# Fitting a nanobody to a glyoxalase-family protein

The surface this nanobody covers is made of a short stretch of helix, the loops around it and a little of one strand, with acidic side chains lying close to aromatic rings and prolines. It belongs to a Glyoxalase/Bleomycin resistance protein/Dioxygenase superfamily protein from Pseudomonadota. All structures and binding outcomes here are computational predictions, and none has been measured.

Target sequence: MATNPAPADCRMTRSASYFLVDDVFATAEFYRDVLGFTFDEFFGVPPSFVMVQRDDVTIMFRQVRPPRAAVARPNSTIMDETFDTYIHVSNVDQLAAELRAKKADIVEGPVDRIYDMRELLVRDCNGYVIAFGQG

Starting nanobody: QVQLVESGGGLVQPGGSLRLSCAASGFTFSDLVLNWYRQVPGQGLEWVTSITRDGMTYYADSVKGRFTVSRDNPKSTVSLQMNSLKPEDTGVYYCMAYPHGKAQDQHWGQGTQVTVSS

This is the structural model for those sequences.
Amino acid sequence: MATNPAPADCRMTRSASYFLVDDVFATAEFYRDVLGFTFDEFFGVPPSFVMVQRDDVTIMFRQVRPPRAAVARPNSTIMDETFDTYIHVSNVDQLAAELRAKKADIVEGPVDRIYDMRELLVRDCNGYVIAFGQG
Amino acid sequence: QVQLVESGGGLVQPGGSLRLSCAASGFTFSDLVLNWYRQVPGQGLEWVTSITRDGMTYYADSVKGRFTVSRDNPKSTVSLQMNSLKPEDTGVYYCMAYPHGKAQDQHWGQGTQVTVSS
């Protein structure tokens, strides 16, 4: 039987990053207050997991269980010029102005790349680097 | 150098109320996330409630609607108002605090006994 180019019963649609953090409350507040995300509820007893959302983007955070020392391992602790997640945005220059006003830690940009993206790299409260790209 | 001291425990009848207090010293109190835990006889340590530095509150399902956590930054205290108390609320109540962003840097009080009995 000749089939269509893709299986009709499954399409991949979206992804969501999942990060370990030292303090899930502090992380949610940072994403709300600095990066303009929202969140609704925490999960876990005690609360240890949250999803933050802005527009169509979701990022998940899970708090490392004490007493084990939690070590976020951002890629930048291993190699320069790296990031931990990539978010496509419709207007990176407007986002940069917003984030500067909120005193976000802008690592680089906005900068035009040779692969036809304009990119802004921002470090979060855990040291994770988020790349925002506009095509 | 840092210290948390709970008070306000006691004996109360079912349906009654108690107000626990936890006094903090040696901290920048306004920067703390504050928590109440309890040790119930025959069970492990149980999380009861948290209040963040900006005042957001979270409760275990077993106490939601009956307990209210609050903080008084000028007095460096966190309080737990416990209403509609049940025998299953009996236990030693501990205050726990950590600085905002550093949930692994936990500091514990010595506890205060709450007994709910006829």

Residues are numbered sequentially along each chain, without an antibody numbering scheme. At the start, binder V33 in CDR1 and S50, T52 and Y58 in CDR2 gather around target F25 on the helix. The binder's framework residue W47 lies on the target loop V45, P46 and P47, while CDR3 reaches target D23, A26, V64 and P66. Each mutant is made from the best design so far and compared with it.

1. What happens when Y58L, Y98R, G101A and Q106E are made together? Binder Y58 rests on target F25, F42 and P47. In CDR3, Y98 grazes target D23 and F25, the G101 backbone hydrogen-bonds to D23, and Q106 lies against target P66. The mutant scores far below the starting design, which is retained. No reliable pose emerges, so the loss cannot be traced to a particular contact or replacement.

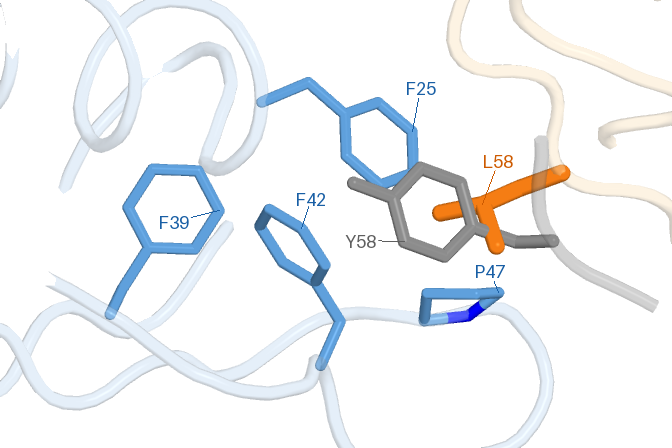
Y58L is shown with target F25, F39, F42 and P47, with the old side chain gray, the new one orange and target residues blue. Here and below, any dashes link polar atoms that lie close in one sampled model; the description keeps to bonds found in a majority of the models.

2. Does K102N make a difference? Binder K102, in CDR3, only brushes target D23. Predicted affinity is about the same, and the replacement is not kept. Asparagine makes the same faint contact, suggesting that the lysine's positive charge contributes little despite the nearby acid.

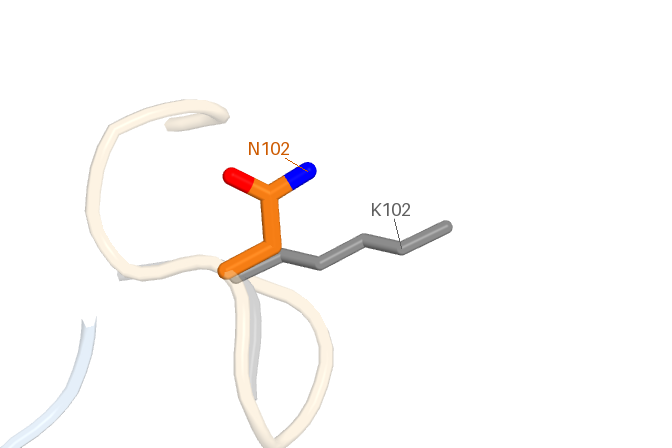
K102N is shown with no target residue close enough to be drawn.

3. What does A103I do, where the small CDR3 alanine sits against target D23? It is expected to hurt greatly. Isoleucine contacts target Q63 instead. Binder R53 gains a salt bridge to target E29, but binder Q104 loses its hydrogen bond to the target V64 backbone, and Q106 leaves target P66. A branched, nonpolar side chain may suit this polar spot poorly and displace its neighbours.

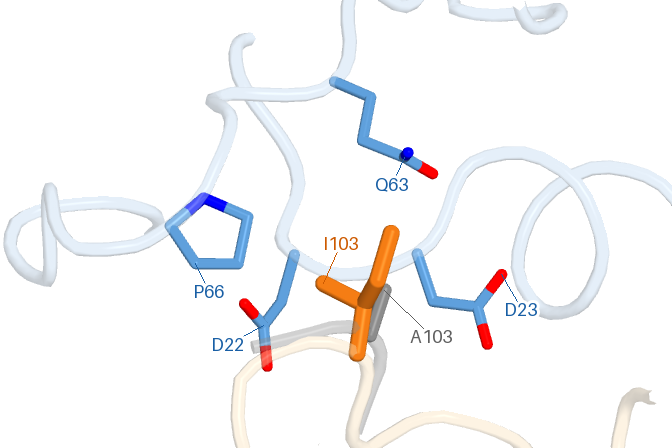
A103I is shown with target D22, D23, Q63 and P66.

4. How does H100S fare, given that this CDR3 histidine leans on A26 of the target helix? Predicted affinity increases, and the mutant becomes the best design so far. Serine only skims target D23, A26 and E29, and binder Q106 no longer rests on target P66. These contacts do not explain the gain, though a small side chain may let the loop settle more easily.

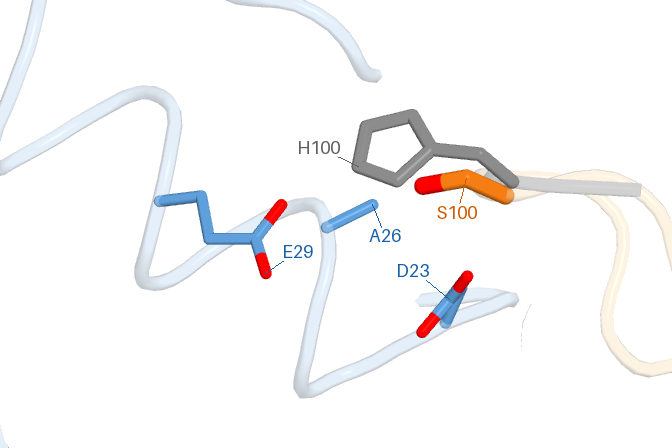
H100S is shown with target D23, A26 and E29.

5. What follows from combining R53K, Y58Q, S100R and G101Y? Binder R53, in CDR2, forms a salt bridge with target E29, and Y58 covers target F25, F42 and P47. Binder S100 makes only light contact, while G101 bonds through its backbone to target D23. The predicted effect is strongly negative. K53 has no steady contact, Q58 keeps the same partners, R100 reaches target A26 and pairs with E29, and Y101 adds target A26 and C125. Elsewhere, binder A103 and Q104 lose backbone hydrogen bonds to target D22, and W47 leaves target V45. The bulkier CDR3 may gain its new contacts at the cost of more useful ones.

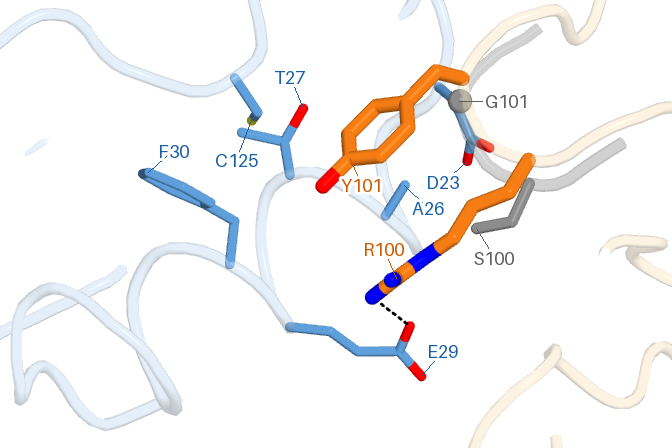
G101Y and S100R are shown with target D23, A26, T27, E29, F30 and C125.

6. What is the effect of T52I with P99R? Binder T52 touches target F25, and P99 in CDR3 hardly reaches target D23. This mutant is expected to be a weaker binder. Both new residues keep the old contacts, leaving the result unexplained, although losing threonine's hydroxyl or proline's rigidity could matter.

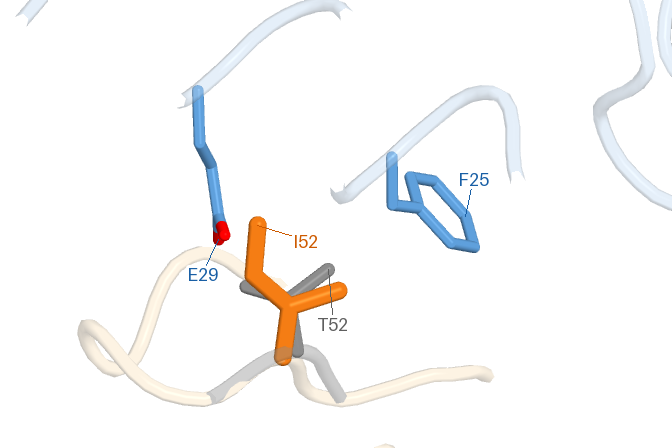
T52I is shown with target F25 and E29.

7. How does Q104T compare? Binder Q104 bonds through its backbone to target D22, hydrogen-bonds to the target V64 backbone and lies against P66. Predicted affinity decreases, so the H100S design stays in place. Threonine keeps only the D22 bond, probably because it is too short to reach the other partners from this loop position.

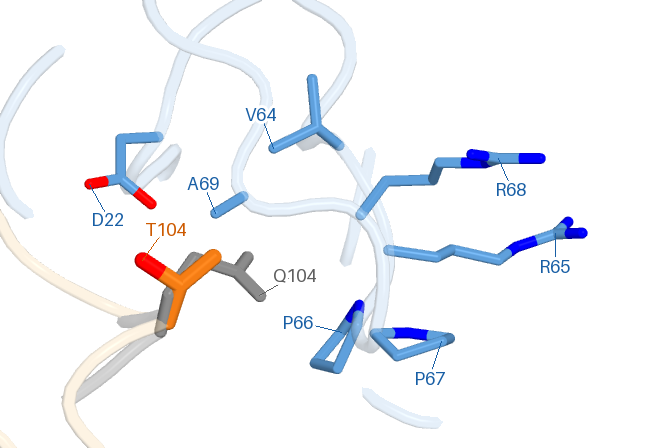
Q104T is shown with target D22 and the loop from V64 to A69.

8. What comes of pairing Y98R with A103P? Both original residues rest on target D23, and the A103 backbone also hydrogen-bonds to target D22. The pair is expected to hurt severely, and the model gives no dependable pose. Proline lacks a backbone NH and restricts loop shape, while arginine removes an aromatic ring, so either replacement could be responsible.

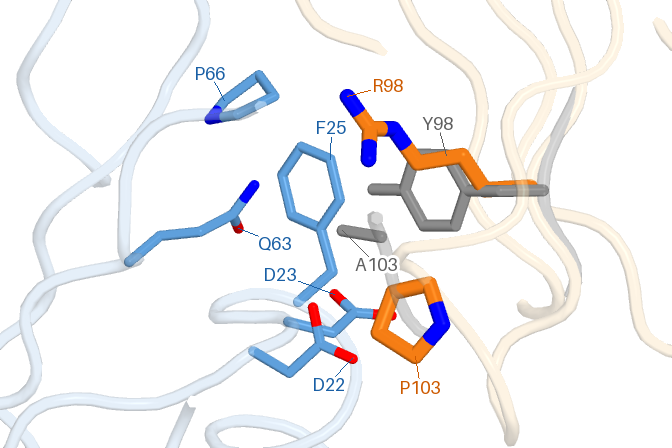
A103P and Y98R are laid onto the earlier design's pose beside target D22, D23, F25, Q63 and P66.

9. Does the extra length of D54E matter? Binder D54, in CDR2, forms a salt bridge with target R32 but sits near the like charge of target E29. The predicted effect is about neutral, and D54 stays. Glutamate keeps the bridge and touches E29, with its charge close to both E29 and target D33. Attraction and repulsion seem to balance much as before.

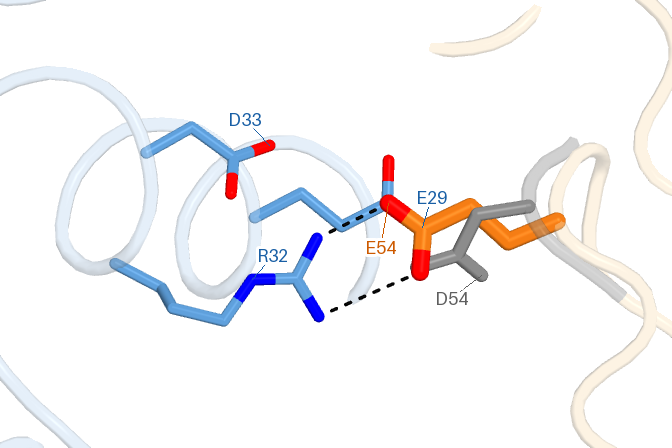
D54E is shown with target E29, R32 and D33.

10. What do R53K, K102N, A103R and Q104T do as a set? Binder R53 pairs with target E29, and K102 grazes target D22 and D23. Binder A103 and Q104 both make backbone bonds to D22, with A103 also touching D23 and Q104 reaching target V64 and P66. The mutant scores above the best design so far, and all four replacements are carried forward. R103 keeps its backbone bond, forms a salt bridge with D22, hydrogen-bonds to the backbones of D22 and V64, and lies along target Q63 and P67. T104 shifts to target P67 and R68, while K53 and N102 make only faint contact. Arginine plausibly takes over the link to V64, which would explain why Q104T is tolerated here, but no mutant tests A103R alone.

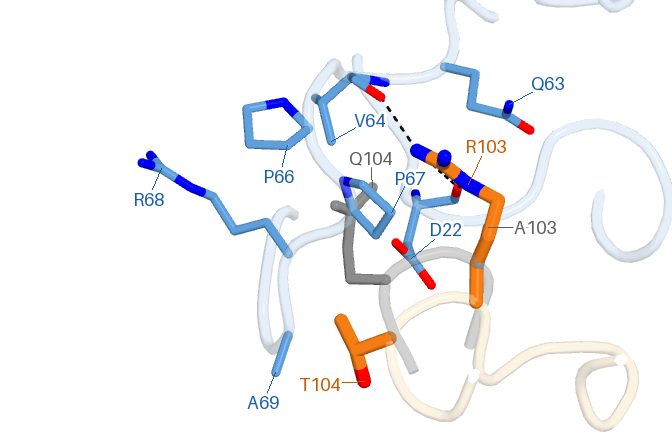
A103R and Q104T are shown with target D22, Q63, V64 and P66 to A69.

11. Where does Y98G with S100K lead? Binder Y98 lies against target D23, and S100 brushes target D23, A26 and E29. Predicted affinity decreases sharply, and the binder cannot be placed with confidence. Removing the ring may leave CDR3 unsupported, or lysine may crowd the target helix.

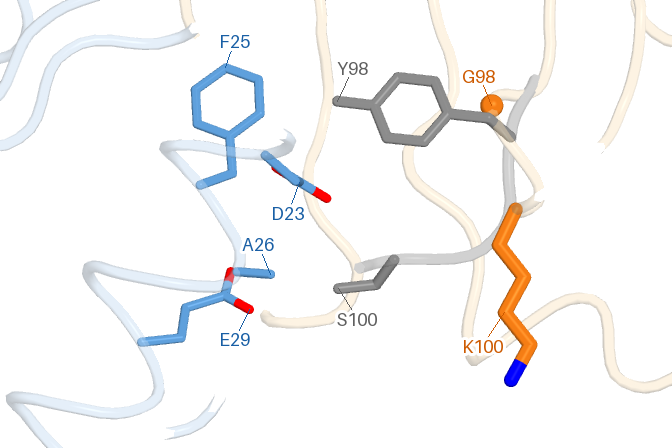
S100K and Y98G are laid onto the earlier design's pose beside target D23, F25, A26 and E29.

12. How does the design respond to Y98N, G101R, R103L and Q106W? Binder Y98 and G101 contact target D23, R103 links target D22 to the region around V64, and Q106 skims target P67. The mutant is expected to be a much weaker binder. Its pose is too uncertain to read contacts from. Leucine cannot supply arginine's salt bridge or side-chain hydrogen bonds, but the other replacements may matter as much.

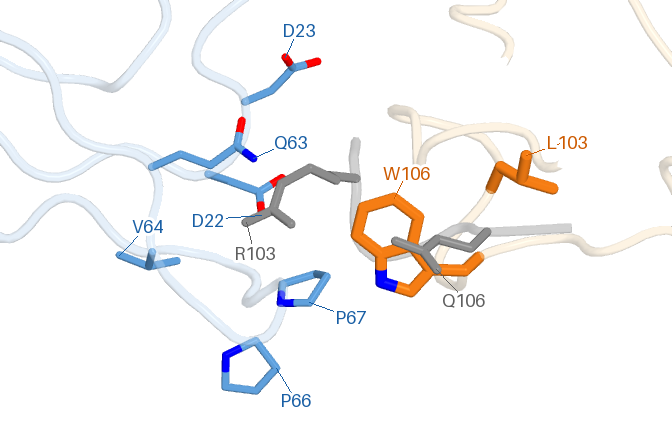
R103L and Q106W are laid onto the earlier design's pose beside target D22, D23, Q63, V64, P66 and P67.

13. What does G101F do by itself, at the glycine whose backbone bonds to target D23? It scores far below the best design so far. The bond disappears and phenylalanine finds no steady partner, although binder D54 gains contact with target E29. The loop may depend on glycine's small size or backbone freedom.

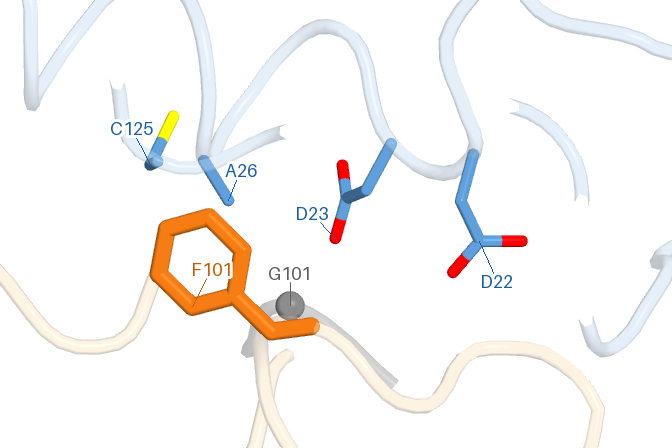
G101F is shown with target D22, D23, A26 and C125.

14. What happens with D54S and Y58F together? Binder D54 pairs with target R32 near the acidic E29 and D33, and Y58 rests on target F25, F42 and P47. The predicted effect is positive, and both replacements are kept. S54 hydrogen-bonds to E29 and R32, sits against E29 and adds a backbone bond to it. F58 keeps the tyrosine's partners, and binder M56 gains contact with E29. Serine probably relieves charge repulsion, and the nonpolar patch seems not to need tyrosine's hydroxyl, but their separate contributions are unknown.

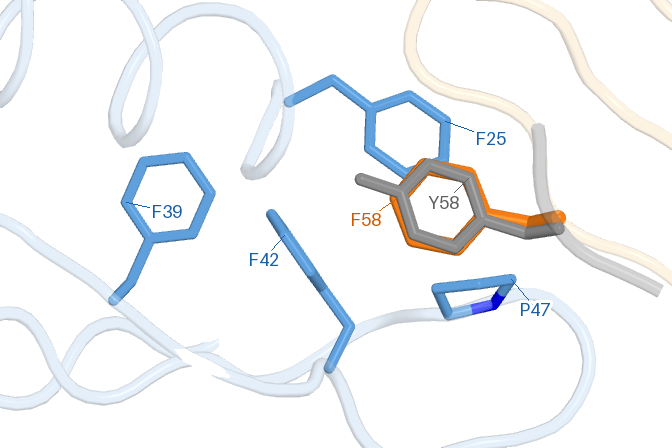
Y58F is shown with target F25, F39, F42 and P47.

15. How do S50N and T52N fare? Both original residues touch target F25, and T52 also hydrogen-bonds to target E29. Predicted affinity decreases steeply. The asparagines still touch F25, but the bond from position 52 is gone. Binder S54 and M56 no longer lie against E29, and S54 loses its backbone bond there. New contacts from binder K53 to E29 and T104 to target A69 apparently do not compensate. The larger amides may disturb how CDR2 sits on the helix.

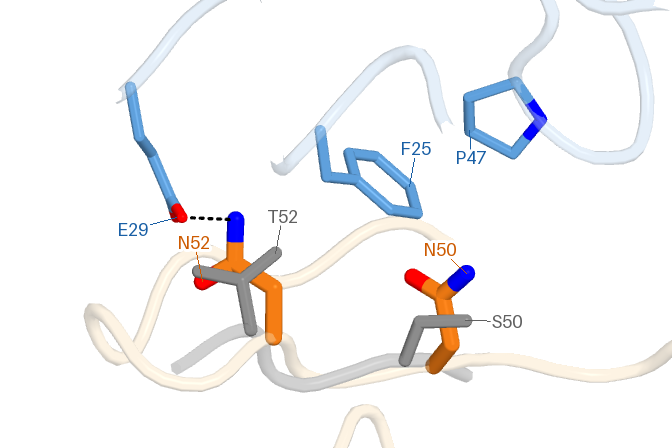
T52N and S50N are shown with target F25, E29 and P47.

16. What about G101M, which adds a flexible side chain where the binder backbone bonds to target D23? It is expected to hurt. Methionine keeps that bond and reaches target A26, C125 and N126. However, binder Y98 comes away from D23, and S54 loses its backbone bond to target E29 and its hydrogen bond to R32. Making room for a side chain here seems to cost contacts elsewhere.

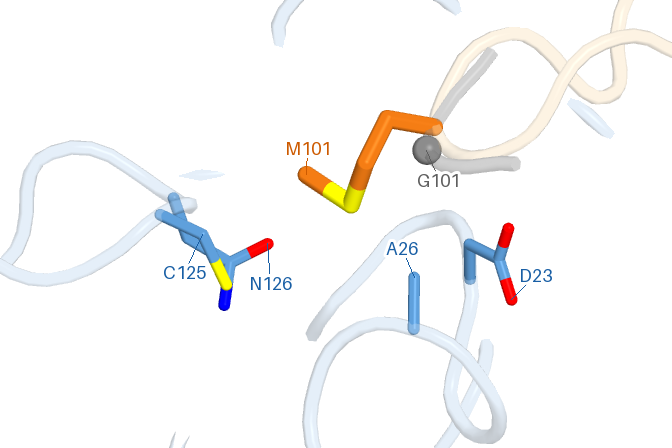
G101M is shown with target D23, A26, C125 and N126.

17. What does F58W do to the binder ring that rests on target F25, F42 and P47? The mutant scores far below the best design so far. The binder adopts a different pose, with W58 against target Q63, R65 and P66. Tryptophan is probably too large for the original site.

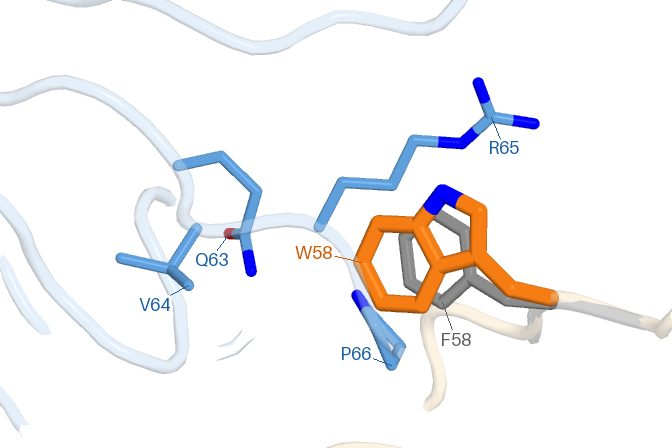
F58W is shown with target Q63, V64, R65 and P66, with the old binder laid onto the new pose.

The best design overall is mutant 14, carrying R53K, D54S, Y58F, H100S, K102N, A103R and Q104T. It is expected to be a much stronger binder than the starting nanobody, and its interface is predicted with confidence.

Final nanobody: QVQLVESGGGLVQPGGSLRLSCAASGFTFSDLVLNWYRQVPGQGLEWVTSITKSGMTFYADSVKGRFTVSRDNPKSTVSLQMNSLKPEDTGVYYCMAYPSGNRTDQHWGQGTQVTVSS

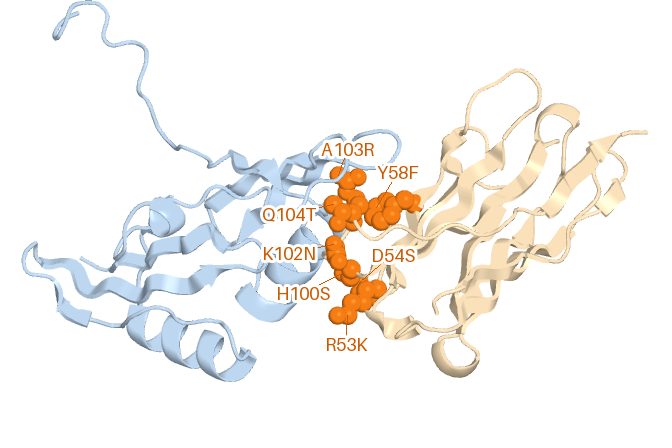
The whole final complex is shown with the target pale blue, the binder pale orange and the side chains that differ from the start as orange spheres.

On the nonpolar part of this target, the predictions favor a close fit around F25. Binder V33, S50, T52 and F58 surround that ring, W47 covers target V45 to P47, and M56 reaches target F39 and F42. A single aromatic ring suits binder position 58, and small hydroxyl side chains suit 50 and 52. Facing the mixed charges of target E29, R32 and D33, the favored design has a small, neutral hydrogen-bonding residue at 54, although that serine is tested only alongside Y58F.

In CDR3, the predictions favor a small residue at 100 and glycine at 101, whose backbone bonds to target D23. They also favor a combination that places arginine at 103, spanning target D22 and the V64 backbone, with threonine beside it at 104. Position 102 accepts either lysine or asparagine. Binder Y98 is worth keeping, since every mutant that replaces it lacks a reliable pose, though each also carries other replacements.

The clearest things to avoid are bulk at binder position 101, isoleucine at 103 and tryptophan at 58. Mutants with several replacements also argue against other nonpolar residues at 103, long basic ones at 100 and larger ones at 50 and 52. Added contacts are no guarantee of higher predicted affinity, especially when they cost hydrogen bonds to target D22, D23, E29 or the V64 backbone.